# Designing an antibody Fv against a Stappiaceae cytoplasmic protein

The target, a cytoplasmic protein from Stappiaceae (possibly one domain of it): MNPDAVVAAHKLSTRQRQRYQNDTQVGCFYCEAVFLAKEIEEWCNEIGEREVTAMCPRCGIDSVISIQEVAELGVSGEEFPKLLKAMSRRWFRQ

The starting Fv, with its heavy (HC) and light (LC) chains each numbered sequentially: VH: EVKLEESGGGLVQPGGSMKLSCAASGFELSEYLMDWVRQSPEKGLEWVAEIFLKGKDYATNYAESVKGRFTISRDDSRSVVYLQMNNLKPEDTGIYYCTGKSNKYWGQGTTLTVSS VL: DIVLTQSPASLAVSLGQRATISCRASESLLLRGIHKLNWFQQKAGQPPKFLIYAASNLQSGVPARFSGSGSGTDFSLIIHPVEEDDTAVYFCQQRINRSRTFGGGTKLEIK

In silico complex, binder last:
Amino acid sequence: MNPDAVVAAHKLSTRQRQRYQNDTQVGCFYCEAVFLAKEIEEWCNEIGEREVTAMCPRCGIDSVISIQEVAELGVSGEEFPKLLKAMSRRWFRQ
Amino acid sequence: EVKLEESGGGLVQPGGSMKLSCAASGFELSEYLMDWVRQSPEKGLEWVAEIFLKGKDYATNYAESVKGRFTISRDDSRSVVYLQMNNLKPEDTGIYYCTGKSNKYWGQGTTLTVSS
Amino acid sequence: DIVLTQSPASLAVSLGQRATISCRASESLLLRGIHKLNWFQQKAGQPPKFLIYAASNLQSGVPARFSGSGSGTDFSLIIHPVEEDDTAVYFCQQRINRSRTFGGGTKLEIK
């Protein structure tokens, strides 16, 4: 997995609410689950903004990214699970 | 609608073993990270262990105090999470809660007492 | 390990008044603009109930008289006005790392 994409995709895991539609395909890079954005029930506050950042409905971590947005980084939909795994290793190593 | 029901607690001597079960209903267990939290008067609430989904190869993490002695596992087809506890110590005494959906759902707990 | 220190250990508050419960963390809980601190309520004989996530976000179904505030290492749970049903032990929890430390708890009694 391209290391630049792993770092760049991390920046897409905040303030997603206005960028997502209900049928947006998303994944969590903590638990590596994939689901639709309509499953997101909790949006946490950021400094200066209310309810803007997605919380994963499967594990509760603010680590959600979309397939569509990472495609703009050169990551295909088929590579998306590998990106989640690479991001999980990069950002949540033991 | 969502229920987590722990079982298998009881009285055990130091050095003994016990296996806890957590039966899940009202949601698809296979889609969620699950964990165990215990509670005692002396230490309060303590996170114990977590287990990830099949897609992360059922990876696990443990609190340092239980590493090497406890094993968390899951059987998604039966909708059950387990906690195998070996080489039990008096400090493992407490109420053990199964939790899910980022600690939004809790069972009623099952009590483990480790005493001579 | 991140240590969470709650104060006071217990307090008694008159019905209708304000209760303030403090949680201090041994290191900052701020990550990418989000304060990774949760609050739980536990009534006698019951499991903990999730109240507040990310320091200030109320869980669904939690009454508006509960609120959370704070930043960095210093956080508060505020109950105003307190009601008889609020008699419980309250715990803070950090979620900045995997170890998920809880505070020692604060017992609230309504006088």

All structures and binding effects here are model predictions, and experiments might show otherwise.

## 1. HC F52H

HC F52H, in CDR-H2, leaves predicted affinity about level with the starting design, our reference. Phenylalanine lies against target Y30 and C31, while histidine touches only Y30. Although HC E31 also loses its salt bridge to target R58, a smaller, more polar ring seems tolerable. The reference stays.

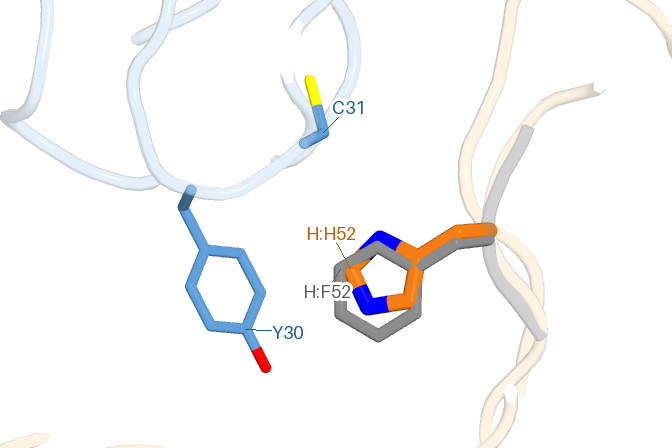
HC F52H beside target Y30 and C31, with the old side chain gray, the new one orange and target residues blue. Dashes in these pictures mark polar contacts in a single prediction; the description keeps to bonds found in a majority of the models.

## 2. HC Y32W/E50M

With HC Y32W/E50M, computed binding goes down. In CDR-H1, tyrosine rests against target R58, which tryptophan only grazes. In CDR-H2, methionine gives up glutamate's hydrogen bond to target Y30. Either loss could be responsible, and neither replacement is kept.

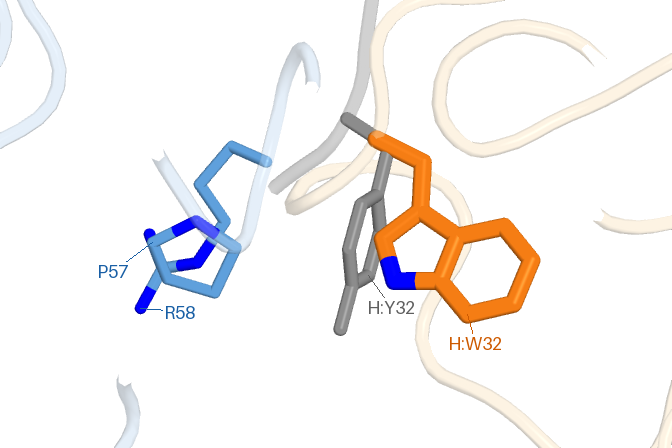
HC Y32W with target P57 and R58.

## 3. HC K101Y

The CDR-H3 mutant HC K101Y is expected to be a weaker binder. Lysine forms a salt bridge with target E41, which neutral tyrosine cannot reproduce. That may explain the drop, though the mutant cannot be placed reliably on the target. Lysine stays.

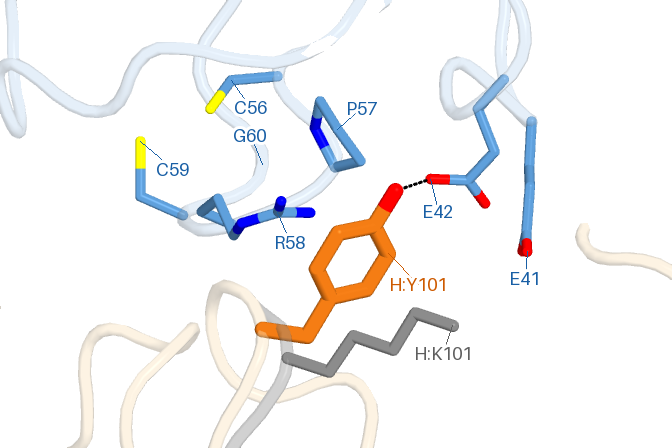
HC K101Y near target E41, E42 and the C56–G60 stretch.

## 4. LC Y53V/N57R

Predicted affinity falls sharply for LC Y53V/N57R. The framework tyrosine contacts target E42 and C44, while the CDR-L2 asparagine touches target C44 and hydrogen-bonds to N45. Valine may be too short or arginine too long, but no dependable model of the complex emerges to tell us. Both are dropped.

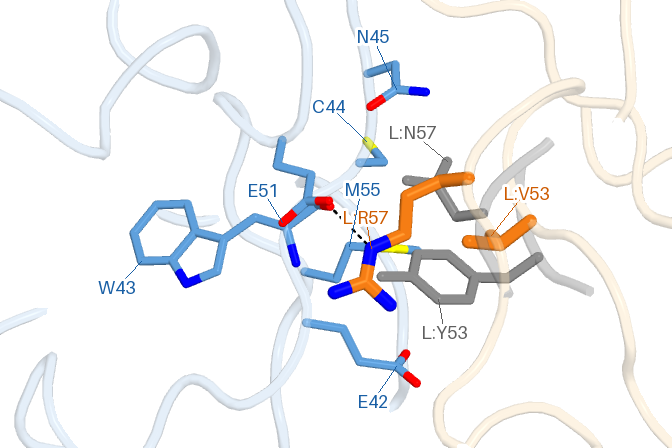
LC Y53V/N57R around target E42, W43, C44 and N45.

## 5. HC K56H with LC S56Q

Combining HC K56H and LC S56Q has a strongly negative predicted effect. The CDR-H2 lysine makes a salt bridge to target E32 and a hydrogen bond to S88; the CDR-L2 serine hydrogen-bonds to target N45. Shorter, mostly neutral histidine is probably a poor substitute for lysine, but the mutant's binding geometry is uncertain and glutamine may contribute. The reference is unchanged.

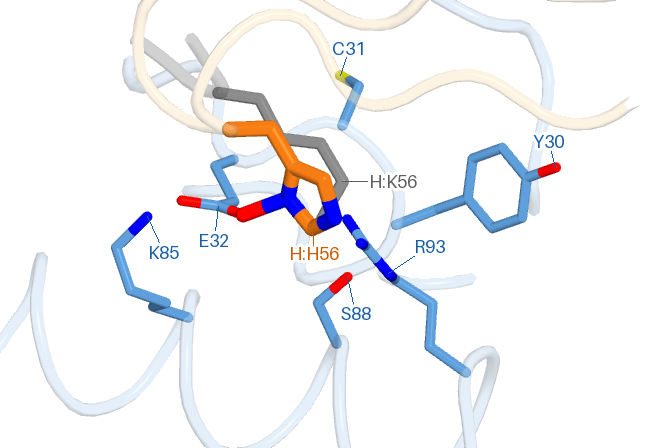
HC K56H among target E32, K85, S88 and R93.

## 6. HC G55P

For HC G55P, in CDR-H2, computed binding goes up substantially. Glycine hardly reaches target E32 and K85, whereas proline's ring settles against E32 and A33. Nearby, HC L53 gains contact with target R58, although HC E31 loses its salt bridge there. Proline plausibly fills empty space and stiffens the loop. This mutant becomes the reference.

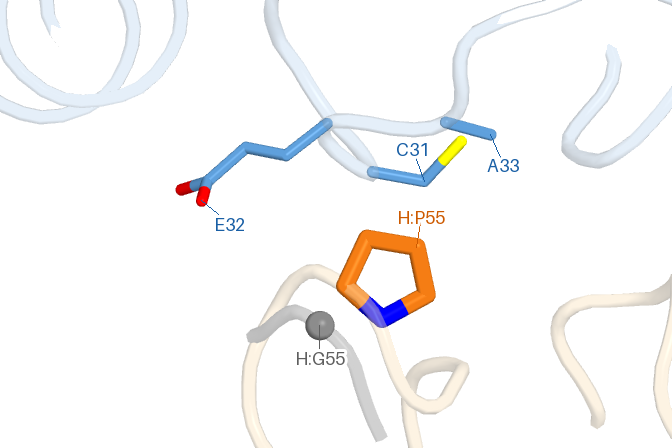
HC G55P beside target C31, E32 and A33.

## 7. LC Y53Q

Predicted affinity holds roughly steady with LC Y53Q. Tyrosine now contacts target E42, C44 and M55; glutamine merely brushes E42 and M55. The ring therefore seems dispensable, which suggests that mutant 4 suffered from N57R, from valine specifically, or from their combination. Tyrosine is retained.

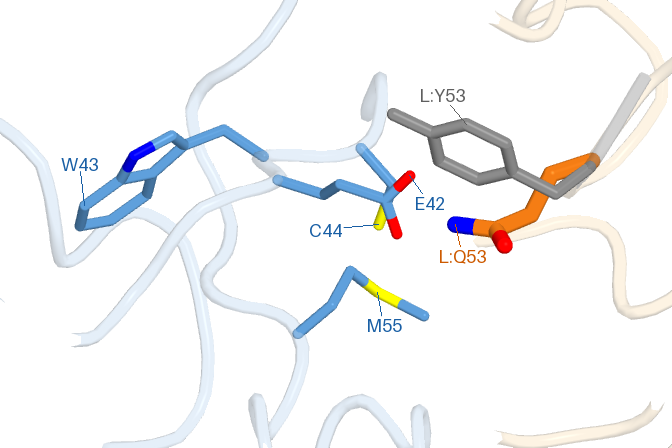
LC Y53Q with target E42, W43, C44 and M55.

## 8. HC P55R with LC R32N

HC P55R with LC R32N is expected to be a much weaker binder. Arginine at HC 55 touches target E32 but loses proline's contact with A33. In CDR-L1, asparagine still reaches target H10 but lacks the old arginine's hydrogen bonds to its backbone and to S13. Undoing the proline probably costs something, though the shares cannot be separated. Neither is kept.

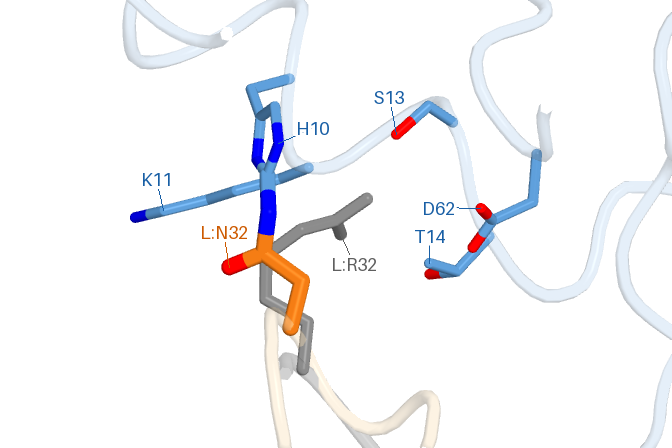
LC R32N near target H10, S13, T14 and D62.

## 9. HC L33N/K56R

The predicted effect of HC L33N/K56R is negative. In CDR-H1, asparagine preserves the backbone hydrogen bond to target R58 and contact with C59, but loses leucine's packing against Y30. Arginine keeps lysine's interactions while approaching the positive target R93. Lost hydrophobic contact or charge repulsion could each explain the decline, and the reference stands.

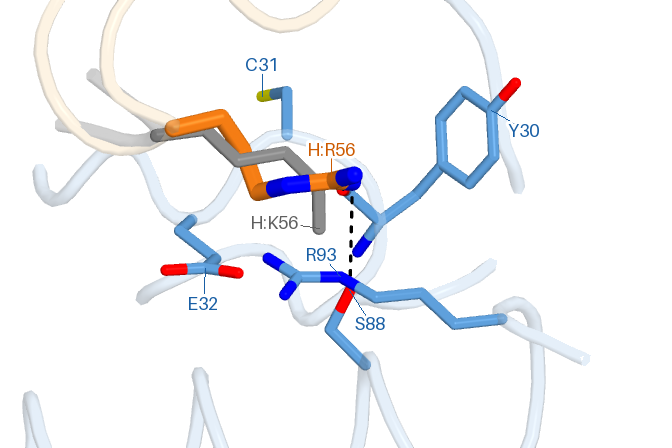
HC K56R among target Y30, E32, S88 and R93.

## 10. HC K56W

With HC K56W, predicted affinity falls steeply. In the reference, lysine lies along target C31 and E32, pairs with E32's charge, and hydrogen-bonds to S88 and the Y30 backbone. The mutant has no trustworthy modelled placement, but this lone replacement suggests that a bulky, neutral ring cannot do the job of a slender cation. Lysine remains.

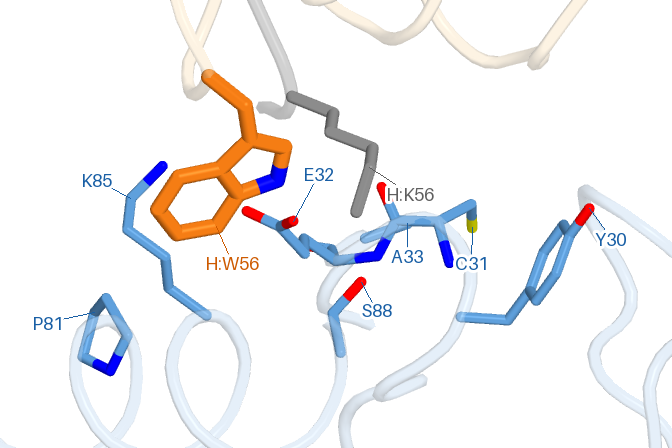
HC K56W near target Y30, C31, E32 and S88.

## 11. LC R98I

LC R98I, in CDR-L3, is expected to be a stronger binder. The reference's arginine only skims target Q94, while isoleucine nestles against Y30, F92 and Q94. A hydrophobic side chain appears to suit this aromatic patch, even though LC R100 loses a hydrogen bond to target Y30. The mutant is the new reference.

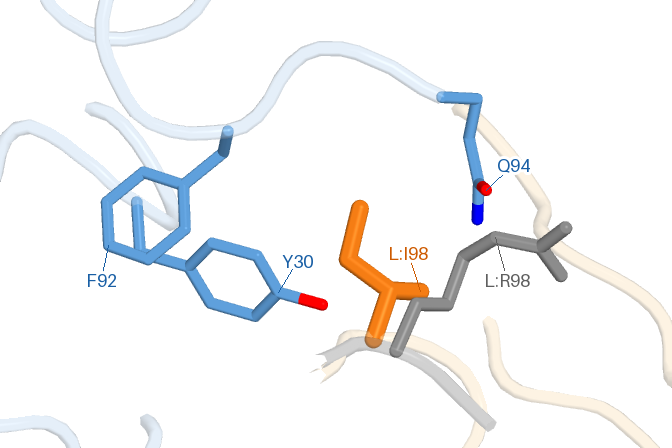
LC R98I against target Y30, F92 and Q94.

## 12. HC E31R

Computed binding scarcely moves with HC E31R, in CDR-H1. Glutamate has little contact with target R58 in this reference. Arginine gains a salt bridge to target E39 but lies against the like-charged R58, so attraction and repulsion may cancel. The replacement is not adopted.

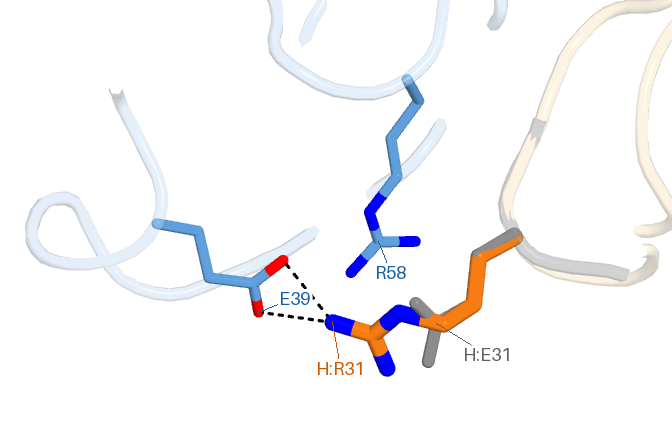
HC E31R with target E39 and R58.

## 13. HC F52Y with LC I34E

HC F52Y together with LC I34E sends computed binding far down. The CDR-L1 isoleucine touches target C44, E46, T53 and D62, so glutamate would put a negative charge beside acidic residues. Tyrosine adds a hydroxyl to the ring facing target Y30 and C31. Repulsion is a plausible cause, but with the modelled complex unreliable, tyrosine cannot be excluded. Both are discarded.

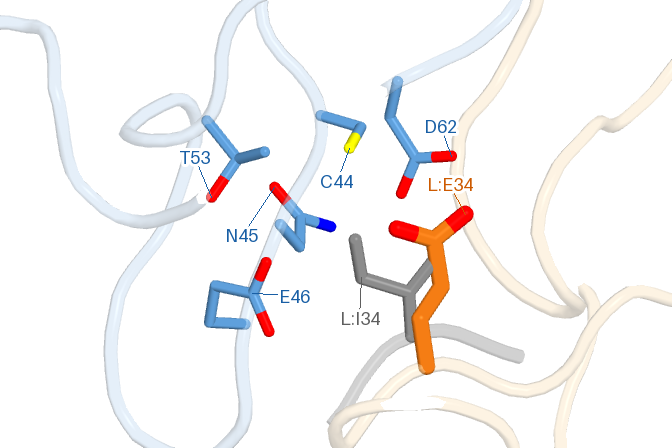
LC I34E near target C44, E46, T53 and D62.

## 14. HC F52L/L53R

The predicted effect of HC F52L/L53R, both in CDR-H2, is large and negative. Leucine at 52 loses target C31 and hardly meets Y30. Arginine at 53 hydrogen-bonds to the target backbone at C31 and E32, but brings positive charge near R58, which the old leucine contacted. HC P55 also loses its packing against target E32 and A33, suggesting that the new bonds cannot make up for a disturbed loop. The reference stays.

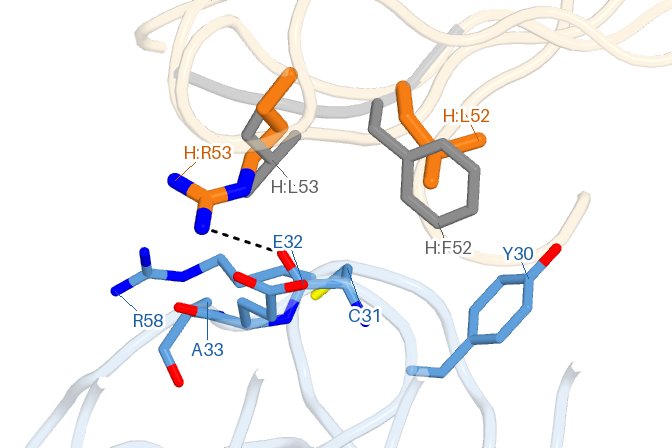
HC F52L/L53R around target Y30, C31, E32, A33 and R58.

## 15. LC I34V/Q59R

Predicted affinity rises with LC I34V/Q59R. Valine keeps contact with target C44 and E46 while releasing T53 and D62. In CDR-L2, arginine turns glutamine's hydrogen bond with target E42 into a salt bridge. Elsewhere, LC L30 gains contact with target I47, and LC Y53 and N57 hydrogen-bond to the target W43 backbone. Charge pairing or better seating could be responsible, and the replacements are carried forward together.

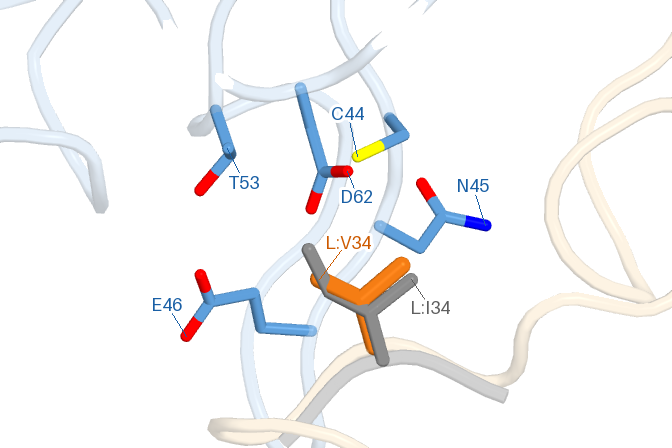
LC I34V beside target C44, E46, T53 and D62.

## The final design and what this target wants

The best design overall carries HC G55P and LC I34V/Q59R/R98I, and is expected to be a much stronger binder than the starting Fv.

Its sequence: VH: EVKLEESGGGLVQPGGSMKLSCAASGFELSEYLMDWVRQSPEKGLEWVAEIFLKPKDYATNYAESVKGRFTISRDDSRSVVYLQMNNLKPEDTGIYYCTGKSNKYWGQGTTLTVSS VL: DIVLTQSPASLAVSLGQRATISCRASESLLLRGVHKLNWFQQKAGQPPKFLIYAASNLRSGVPARFSGSGSGTDFSLIIHPVEEDDTAVYFCQQRINISRTFGGGTKLEIK

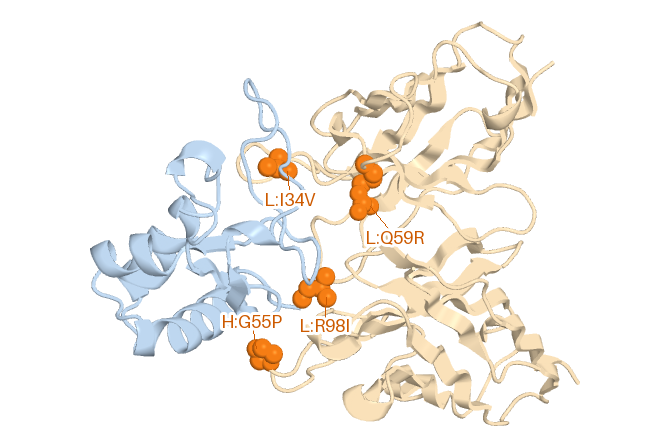
The final complex, with the target pale blue, the binder pale orange and side chains that differ from the start as orange spheres.

The clearest predicted preferences come from single replacements: proline at HC 55 against target E32 and A33, hydrophobic isoleucine at LC 98 against target Y30 and F92, and lysines at HC 56 and HC 101 for target E32 and E41.

With less certainty, since these positions changed in pairs, the predictions favor arginine at LC 59 for target E42 and a small hydrophobe at LC 34. They also favor keeping HC L33, E50 and a ring at HC 52 around target Y30, LC R32 at target H10 and S13, and LC N57 at target N45. HC 31 and LC 53 tolerate some change.

The predictions argue against aromatic substitutes for HC K56 and K101. More tentatively, they disfavor an acid at LC 34 and arginine at HC 53 or 56, where it approaches target R58 or R93.